A tyrosine near the C-terminus of the target, the CRISPR system Cms protein Csm2 from a Syntrophomonadaceae bacterium, stands out in a largely helical site, among small nonpolar residues and charged side chains. The binder is a 63-residue minibinder that lays its first helix across this surface. All structures here are computed, and every verdict on binding comes from a predicted score for the interface, with nothing measured.

Target: MGMNRPPIPGGPGGRPRNTSGGRSNLDNSAVRDALQNVRQLLDKDQDPYGELLIQTAEAMGRHLANNRMTTAQIRKLFSEVRKLNFKDDGPYKTNMMRAKLAYTAGRHREVGDLQQVLDKALIEVGTSEEKFNRFENFFEAIVAYHKKYGGKD

Starting design: SDKLRSALDKQEEVFVLMAEFIIDEAKAEGASEEDIEEFRSAGQYALKKFQERIAELLEAAAQ

Modelled complex:
């Protein structure tokens, strides 16, 4: 009888399973959580301490590093955001940034997860400079945690 | 509170990482060693000011 039980699939110790069968890729939970949280983390009344913002950014930064987005790729995109003066035609410039993100993701698949999250965030920014400042902080934190978790040049 | 302290600790961590990122960016663009030391010194000063702000926020939250 030497059956010493491996854990029963779906029993104690099992992870929730994607019913479509693609499991460990659904460790895209960082991306799903970011997409769900974007509105809240850009709203100072809903996230006054930035706790949701920083936690979401850490998970995204780790995810991107583990999925081969390079430091050069994320740095280049962030540098363009840092140069953007929102008071000077901000809504137009953020729409141009959305287009650049989509173009970059089309050429480099490893950028796609970041593009989805930032695109939704820029939609939520709209005409709000306050939300743009929180977006900039959010992206900055993603860059920082990407570096922490071993994003490579 | 514990949530506030945790969030502020993570924000300080981001500050340190971004100071390093700025230096790495300057090196990649060919900045002189003198310029890089200036960026490092400015980052250290800004970090000190941020830490003072954190202490103020934590003190205020304890009232």
């Amino acid at each position: 009888m030497g059956m010493n039980r491996p854990p029963i699939p779906g029993g104690p110790g099992g992870r929730p399973r994607n019913t479509s069968g693609g499991r460990s890729n659904l460790d895209n939970s960082a991306v799903r959580d970011a997409l769900q949280n974007v509105r809240q983390l850009l709203d100072k009344d809903q996230d006054p301490y930035g706790e949701l913002l920083i936690q979401t950014a850490e998970a995204m930064g780790r995810h991107l590093a583990n999925n081969r987005m390079t430091t050069a790729q994320i740095r280049k995109l962030f540098s363009e955001v840092r140069k953007l003066n929102f008071k000077d035609d901000g809504p137009y410039k953020t729409n141009m940034m959305r287009a650049k993100l989509a173009y970059t993701a089309g050429r480099h698949r490893e950028v796609g997860d970041l593009q989805q999250v930032l695109d939704k965030a820029l939609i939520e920014v709209g005409t709000s400079e306050e939300k743009f400042n929180r977006f900039e902080n959010f992206f900055e934190a993603i860059v920082a945690y990407h570096k922490k978790y071993g994003g490579k040049d | 509170s514990d949530k506030l302290r945790s969030a502020l600790d993570k924000q300080e961590e981001v500050f340190v990482l971004m100071a390093e990122f700025i230096i790495d960016e300057a090196k990649a663009e060919g900045a002189s060693e003198e310029d890089i030391e200036e960026f490092r010194s400015a980052g250290q000063y800004a970090l000190k000011k941020f830490q003072e702000r954190i202490a103020e926020l934590l003190e205020a939250a304890a009232q």

Each mutant is made from the best design so far and compared with it. Replacements are always in the binder.

## Mutant 1: positions 18 and 21

M18→T and F21→S change two neighbours on the first helix. M18 rests on the target's E140, V143 and A144, and F21 on its R75. Computed binding goes down, and the mutant cannot be placed with confidence. Both new side chains are smaller and more polar, so lost nonpolar contact is a likely cause, though their effects cannot be separated.

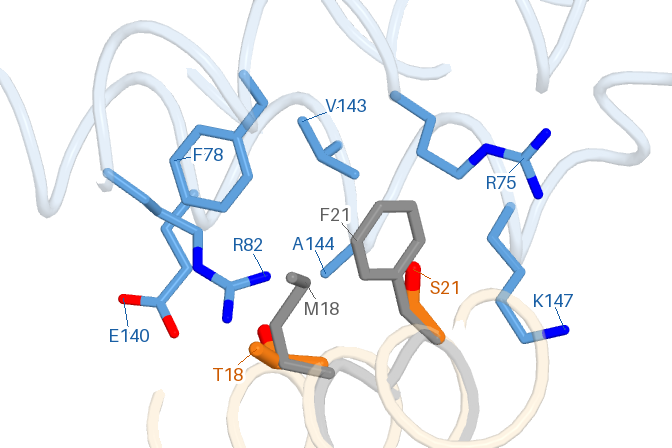
M18→T and F21→S near R75, E140, V143 and A144, with old side chains in gray, new ones in orange and target residues in blue. Throughout, dashed lines are the polar contacts of just the one model drawn; the text follows the consensus of the predictions, so the two can differ.

## Mutant 2: position 10

K10→R alters a lysine that lies against the target's I54, forms a salt bridge with E58 and hydrogen-bonds through its backbone to the tyrosine, Y145. The mutant is inferior by the score and has no reliable pose. The positive charge is preserved, which suggests that lysine's slimmer shape also matters here.

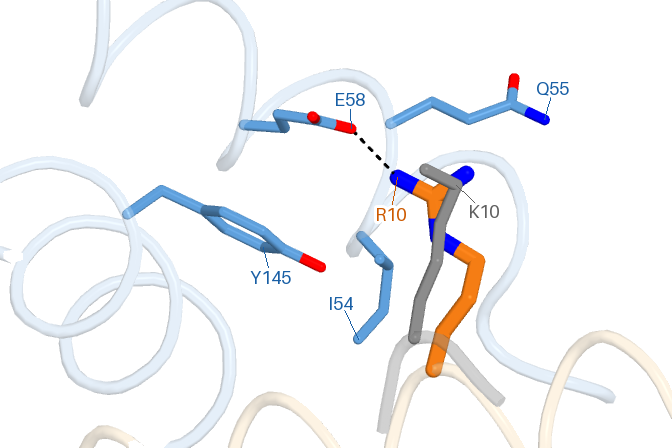
K10→R with the target's I54, E58 and Y145.

## Mutant 3: position 25

E25→R reverses the charge of a residue touching the target's R75. Computed binding drops, leaving the binder's placement uncertain. An arginine beside R75 may be repelled, or may simply be too bulky.

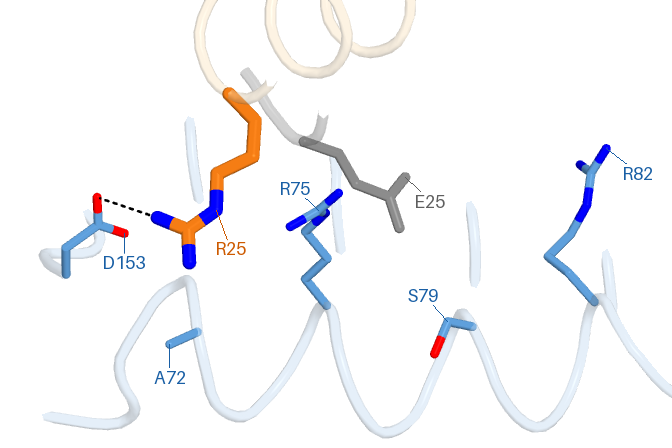
E25→R with the target's R75, S79 and R82.

## Mutant 4: position 14

V14→P replaces a valine nestled against the target's A141, A144 and Y145. By the score the result is inferior, and no dependable complex emerges. Proline lacks the amide hydrogen that a helix needs, so it probably distorts the middle of the binding helix.

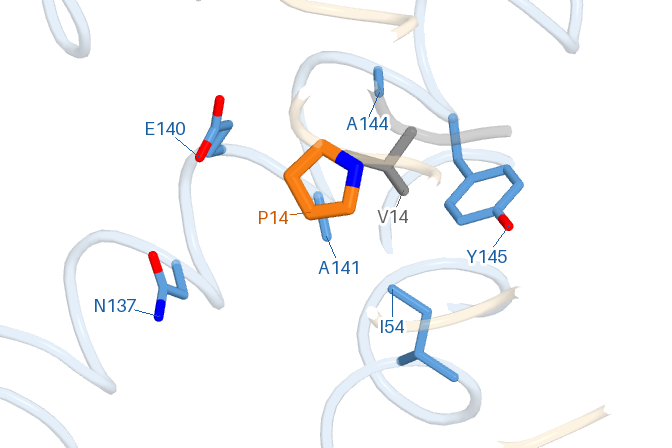
V14→P with the target's A141, A144 and Y145.

## Mutant 5: positions 10 and 25

K10→L comes with E25→Y. The lysine touches the target's I54, E58 and Y145, and the glutamate its R75. Down goes computed binding, with the pose unresolved. Leucine could still meet I54 but cannot pair with E58, and tyrosine puts a bulky, neutral ring beside R75. Either could be responsible.

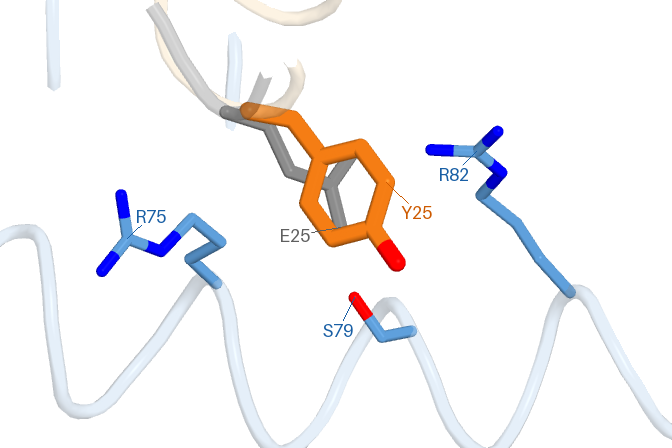
E25→Y with the target's R75, S79 and R82.

## Mutant 6: positions 3 and 17

K3→E and L17→E introduce two acids. K3 leans on the target's E51, while L17 covers A144 and K148. This mutant is inferior by the score, with no trustworthy placement. Plausibly, one acid is repelled by E51 and the other makes a poor cover for A144.

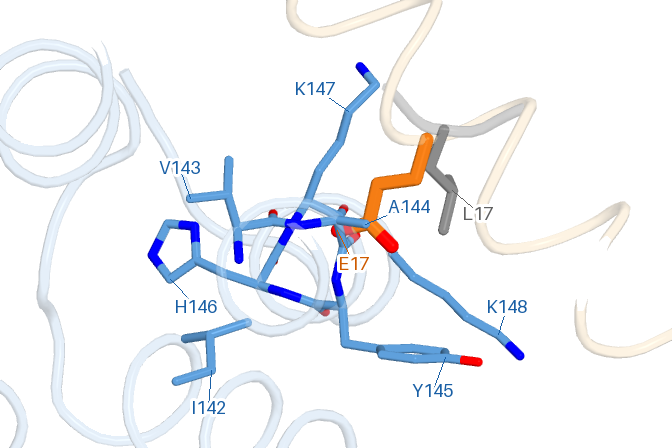
L17→E with the target's A144, Y145, K147 and K148.

## Mutant 7: positions 10 and 13

K10→E and E13→R reverse both of the charges that pair with the target's E58 and K148. E13 also contacts and hydrogen-bonds to Y145. Computed binding falls and the pose becomes doubtful. In the original arrangement each new residue would face a like charge, a probable reason for the decline.

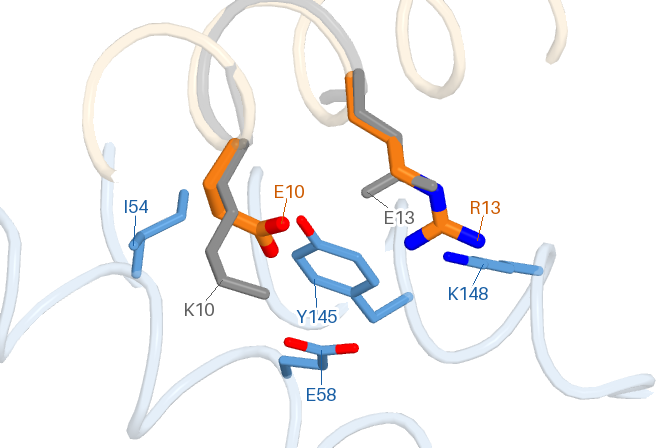
K10→E and E13→R with the target's E58, Y145 and K148.

## Mutant 8: positions 10 and 13

K10→Y and E13→F put rings in place of the same two charged residues, both of which touch the target's Y145. The score rates the mutant inferior, and its docking is uncertain. Neither ring can form a salt bridge, and any stacking on Y145 apparently fails to compensate.

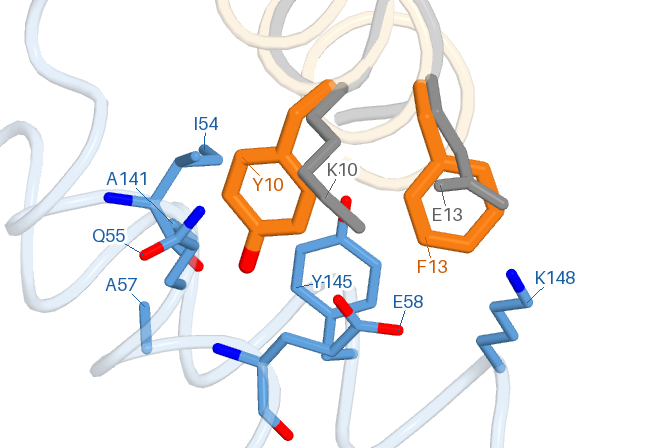
K10→Y and E13→F with the target's I54, E58, Y145 and K148.

## Mutant 9: positions 11 and 13

Q11→M accompanies E13→K. Q11 hydrogen-bonds to the backbone of the target's Y49, in a loop, and E13 engages Y145 and K148. Computed binding goes down, without a credible pose. Methionine cannot donate that hydrogen bond and lysine would face K148, so either replacement may contribute.

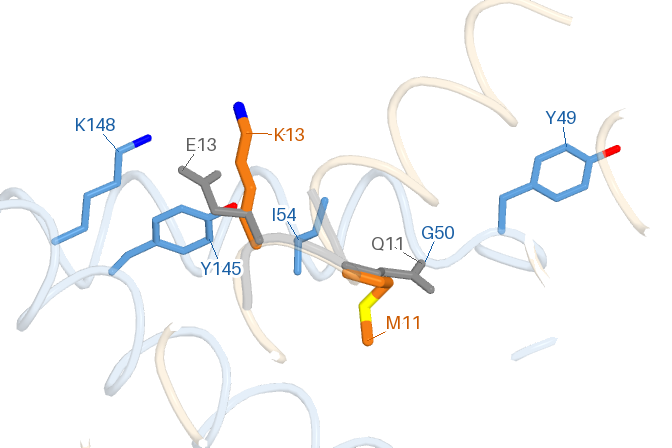
Q11→M and E13→K with the target's Y49, Y145 and K148.

## Mutant 10: positions 17 and 25

L17→Q is paired with E25→Y, changing the binder's contacts with A144 and K148 and with R75, respectively. The pair is inferior by the score and yields no firm placement. Glutamine may be too polar for the leucine's seat, but the tyrosine could equally be the cause.

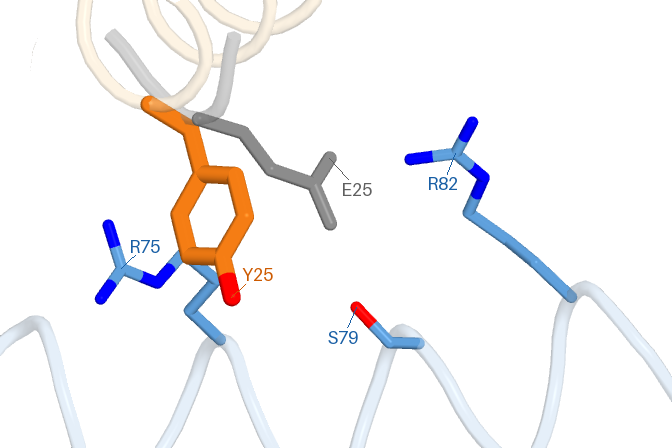
E25→Y beside the target's R75, S79 and R82.

## Mutant 11: positions 20 and 25

E20→W and E25→W replace one glutamate that only grazes the target's K147 and another that touches R75. Computed binding declines, and the complex is poorly defined. Tryptophan can lie against basic side chains, but here the added bulk or the lost negative charge may outweigh that.

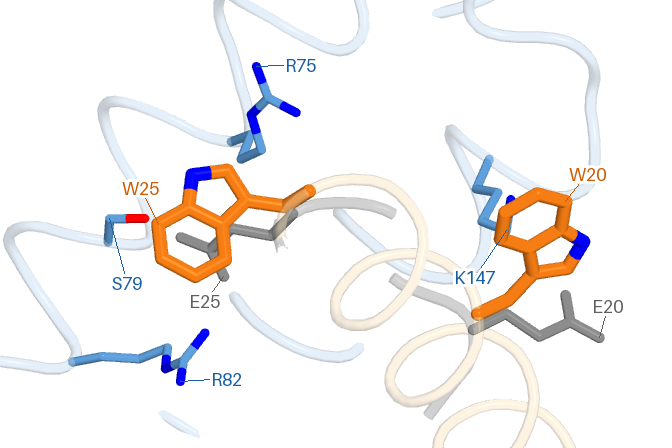
E20→W and E25→W with the target's R75 and K147.

## Mutant 12: position 24

D24→N neutralizes the aspartate that forms a salt bridge with the target's K147. The mutant scores as inferior and lacks a convincing pose. Since the shape hardly changes, the charge probably matters. Every mutant up to here has lost its pose, however, so the starting interface may be fragile enough for almost any disturbance to upset it.

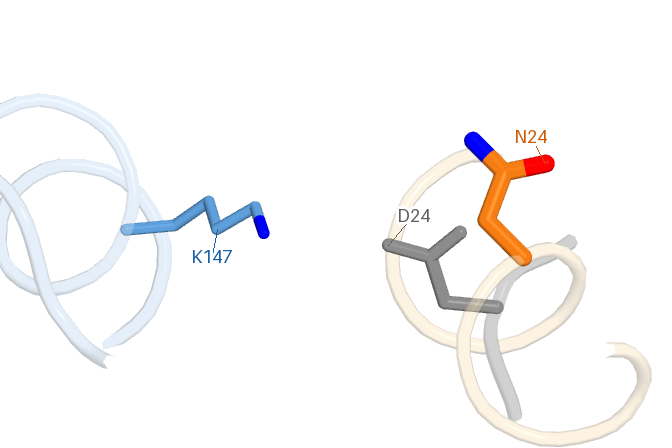
D24→N with the target's K147.

## Mutant 13: position 21

F21→I exchanges the ring resting on the target's R75 for a branched aliphatic side chain. Computed binding goes up sharply, and this becomes the best design so far. The binder shifts, and I21 keeps R75 while also reaching V143 and K147. The compact side chain seems to fit between the valine and the hydrocarbon stems of the two basic residues better than a flat ring does.

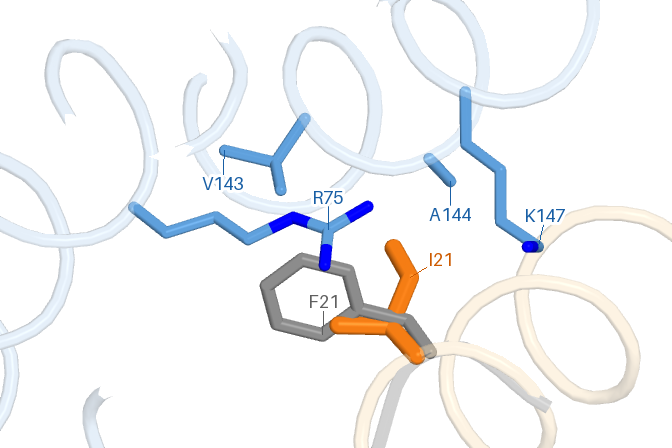
F21→I with the target's R75, V143, A144 and K147.

## Mutant 14: position 26

A26→I enlarges a residue of the first helix that has no persistent contact with the target. By the score it is inferior, so A26 stays. The isoleucine finds no lasting partner either, and the contacts do not explain the decline.

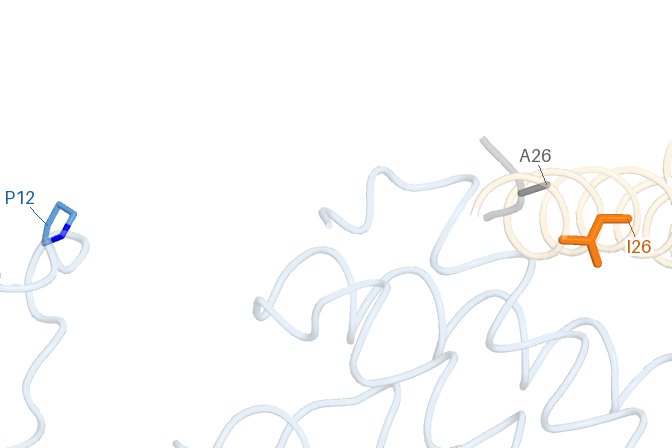
A26→I with the target's P12.

## Mutant 15: positions 39 and 57

F39→K and L57→I both lie on the second helix, where neither original residue consistently touches the target. The mutant is superior by the score, and both replacements are carried forward with I21. The pose moves: I57 now meets the target's Y49, and the backbone of the binder's L4 gains a hydrogen bond to E51. K39 stays clear of the interface. The contact with Y49 may help, but neither replacement is tested alone.

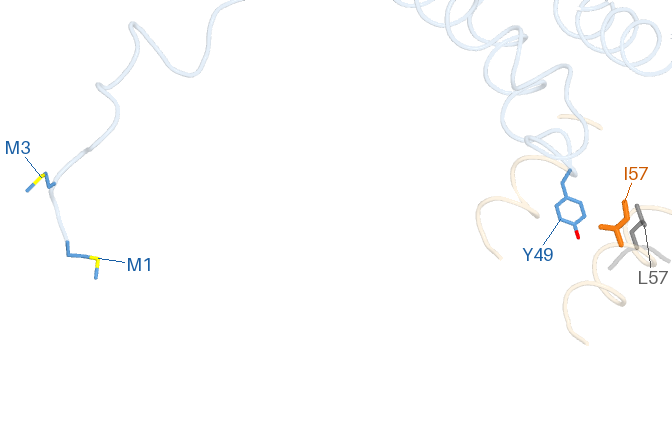
L57→I with the target's M1, M3 and Y49.

## Mutant 16: position 21

I21→A trims the side chain that touches the target's R75, V143 and K147. Computed binding goes down steeply, and I21 is retained. In a shifted pose, alanine reaches only K147. The binder's M18 picks up V143, while its E20 loses K147. Alanine is probably too short to fill the space, which supports the idea that fit matters here as well as nonpolar character.

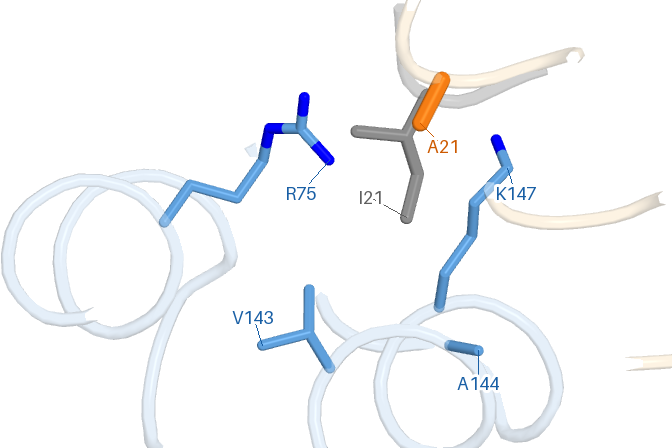
I21→A with the target's R75, V143 and K147.

## Mutant 17: position 11

Q11→R lengthens a residue that hydrogen-bonds to the backbone of the target's Y49 and by now also lies against I54. Computed binding rises, making this the best design so far. Arginine keeps both contacts, and the hydrogen bond from the binder's L4 to E51 disappears. A charged donor may suit the loop backbone better, but the contacts alone do not account for the gain.

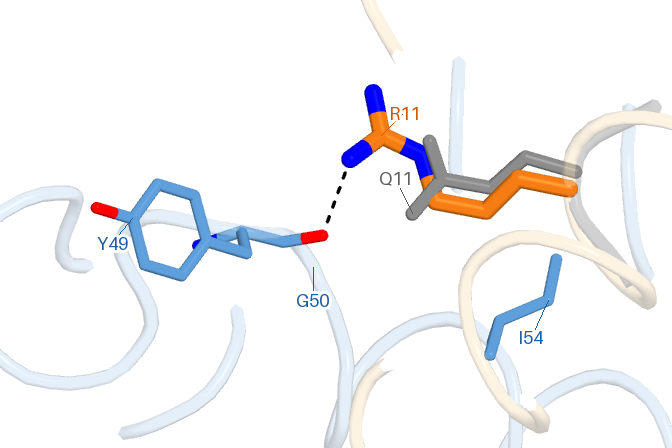
Q11→R with the target's Y49, G50 and I54.

## Mutant 18: positions 11 and 17

R11→F is combined with L17→D. R11 engages the target's Y49 backbone and I54, and L17 now touches A144, Y145, K147 and K148. The mutant is far inferior by the score, cannot be reliably placed and is set aside. Phenylalanine offers no side-chain hydrogen bond and aspartate is short and charged, so both are plausible causes.

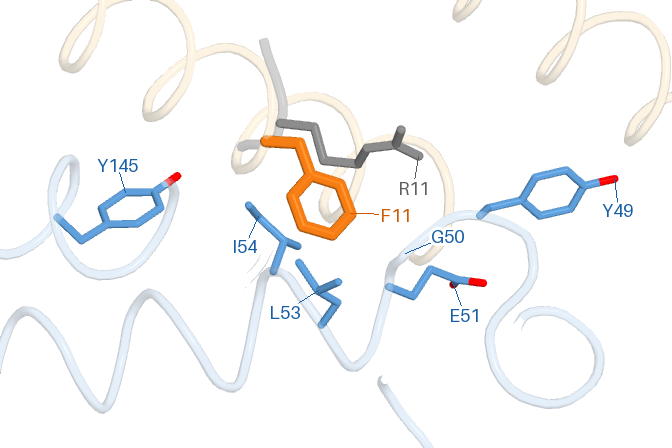
R11→F with the target's Y49, G50 and I54.

## The resulting design

The best design overall is mutant 17, which carries Q11→R, F21→I, F39→K and L57→I. It is far superior to the start by the score, and its interface is predicted with confidence.

Final design: SDKLRSALDKREEVFVLMAEIIIDEAKAEGASEEDIEEKRSAGQYALKKFQERIAEILEAAAQ

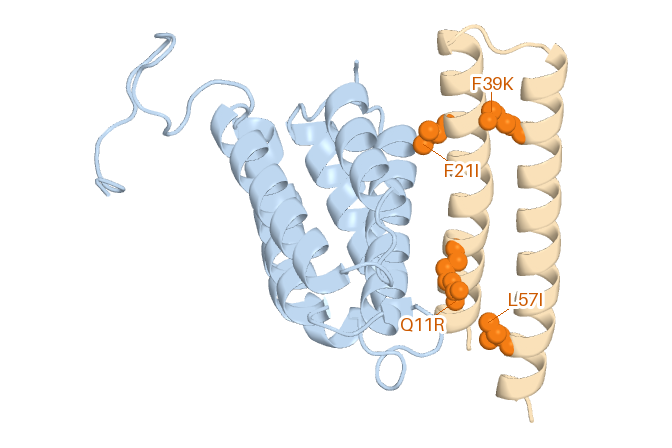
The final complex, with the target in pale blue, the binder in pale orange and the side chains that differ from the start as orange spheres.

## What the target wants

The predictions favor an unbroken helix whose nonpolar V14, L17 and M18 cover the target around A144. Position 21 gives the clearest lesson: isoleucine, spanning the target's R75, V143 and K147, is strongly preferred to phenylalanine or alanine.

Around this core they favor complementary charges, with the binder's K10 paired to E58, E13 to K148 and D24 to K147. At the target's Y49 loop, they favor a hydrogen-bond donor at position 11, arginine over glutamine. The binder's L4 and I57 also rest on Y49, although the benefit of I57 cannot be separated from that of K39.

The predictions argue against proline at 14, arginine at 10 or 25, asparagine at 24 and isoleucine at 26. Polar residues at 17 or 18, a lost acid at 13 and rings at 10, 11, 20 or 25 also look unfavorable, but that evidence comes only from paired replacements.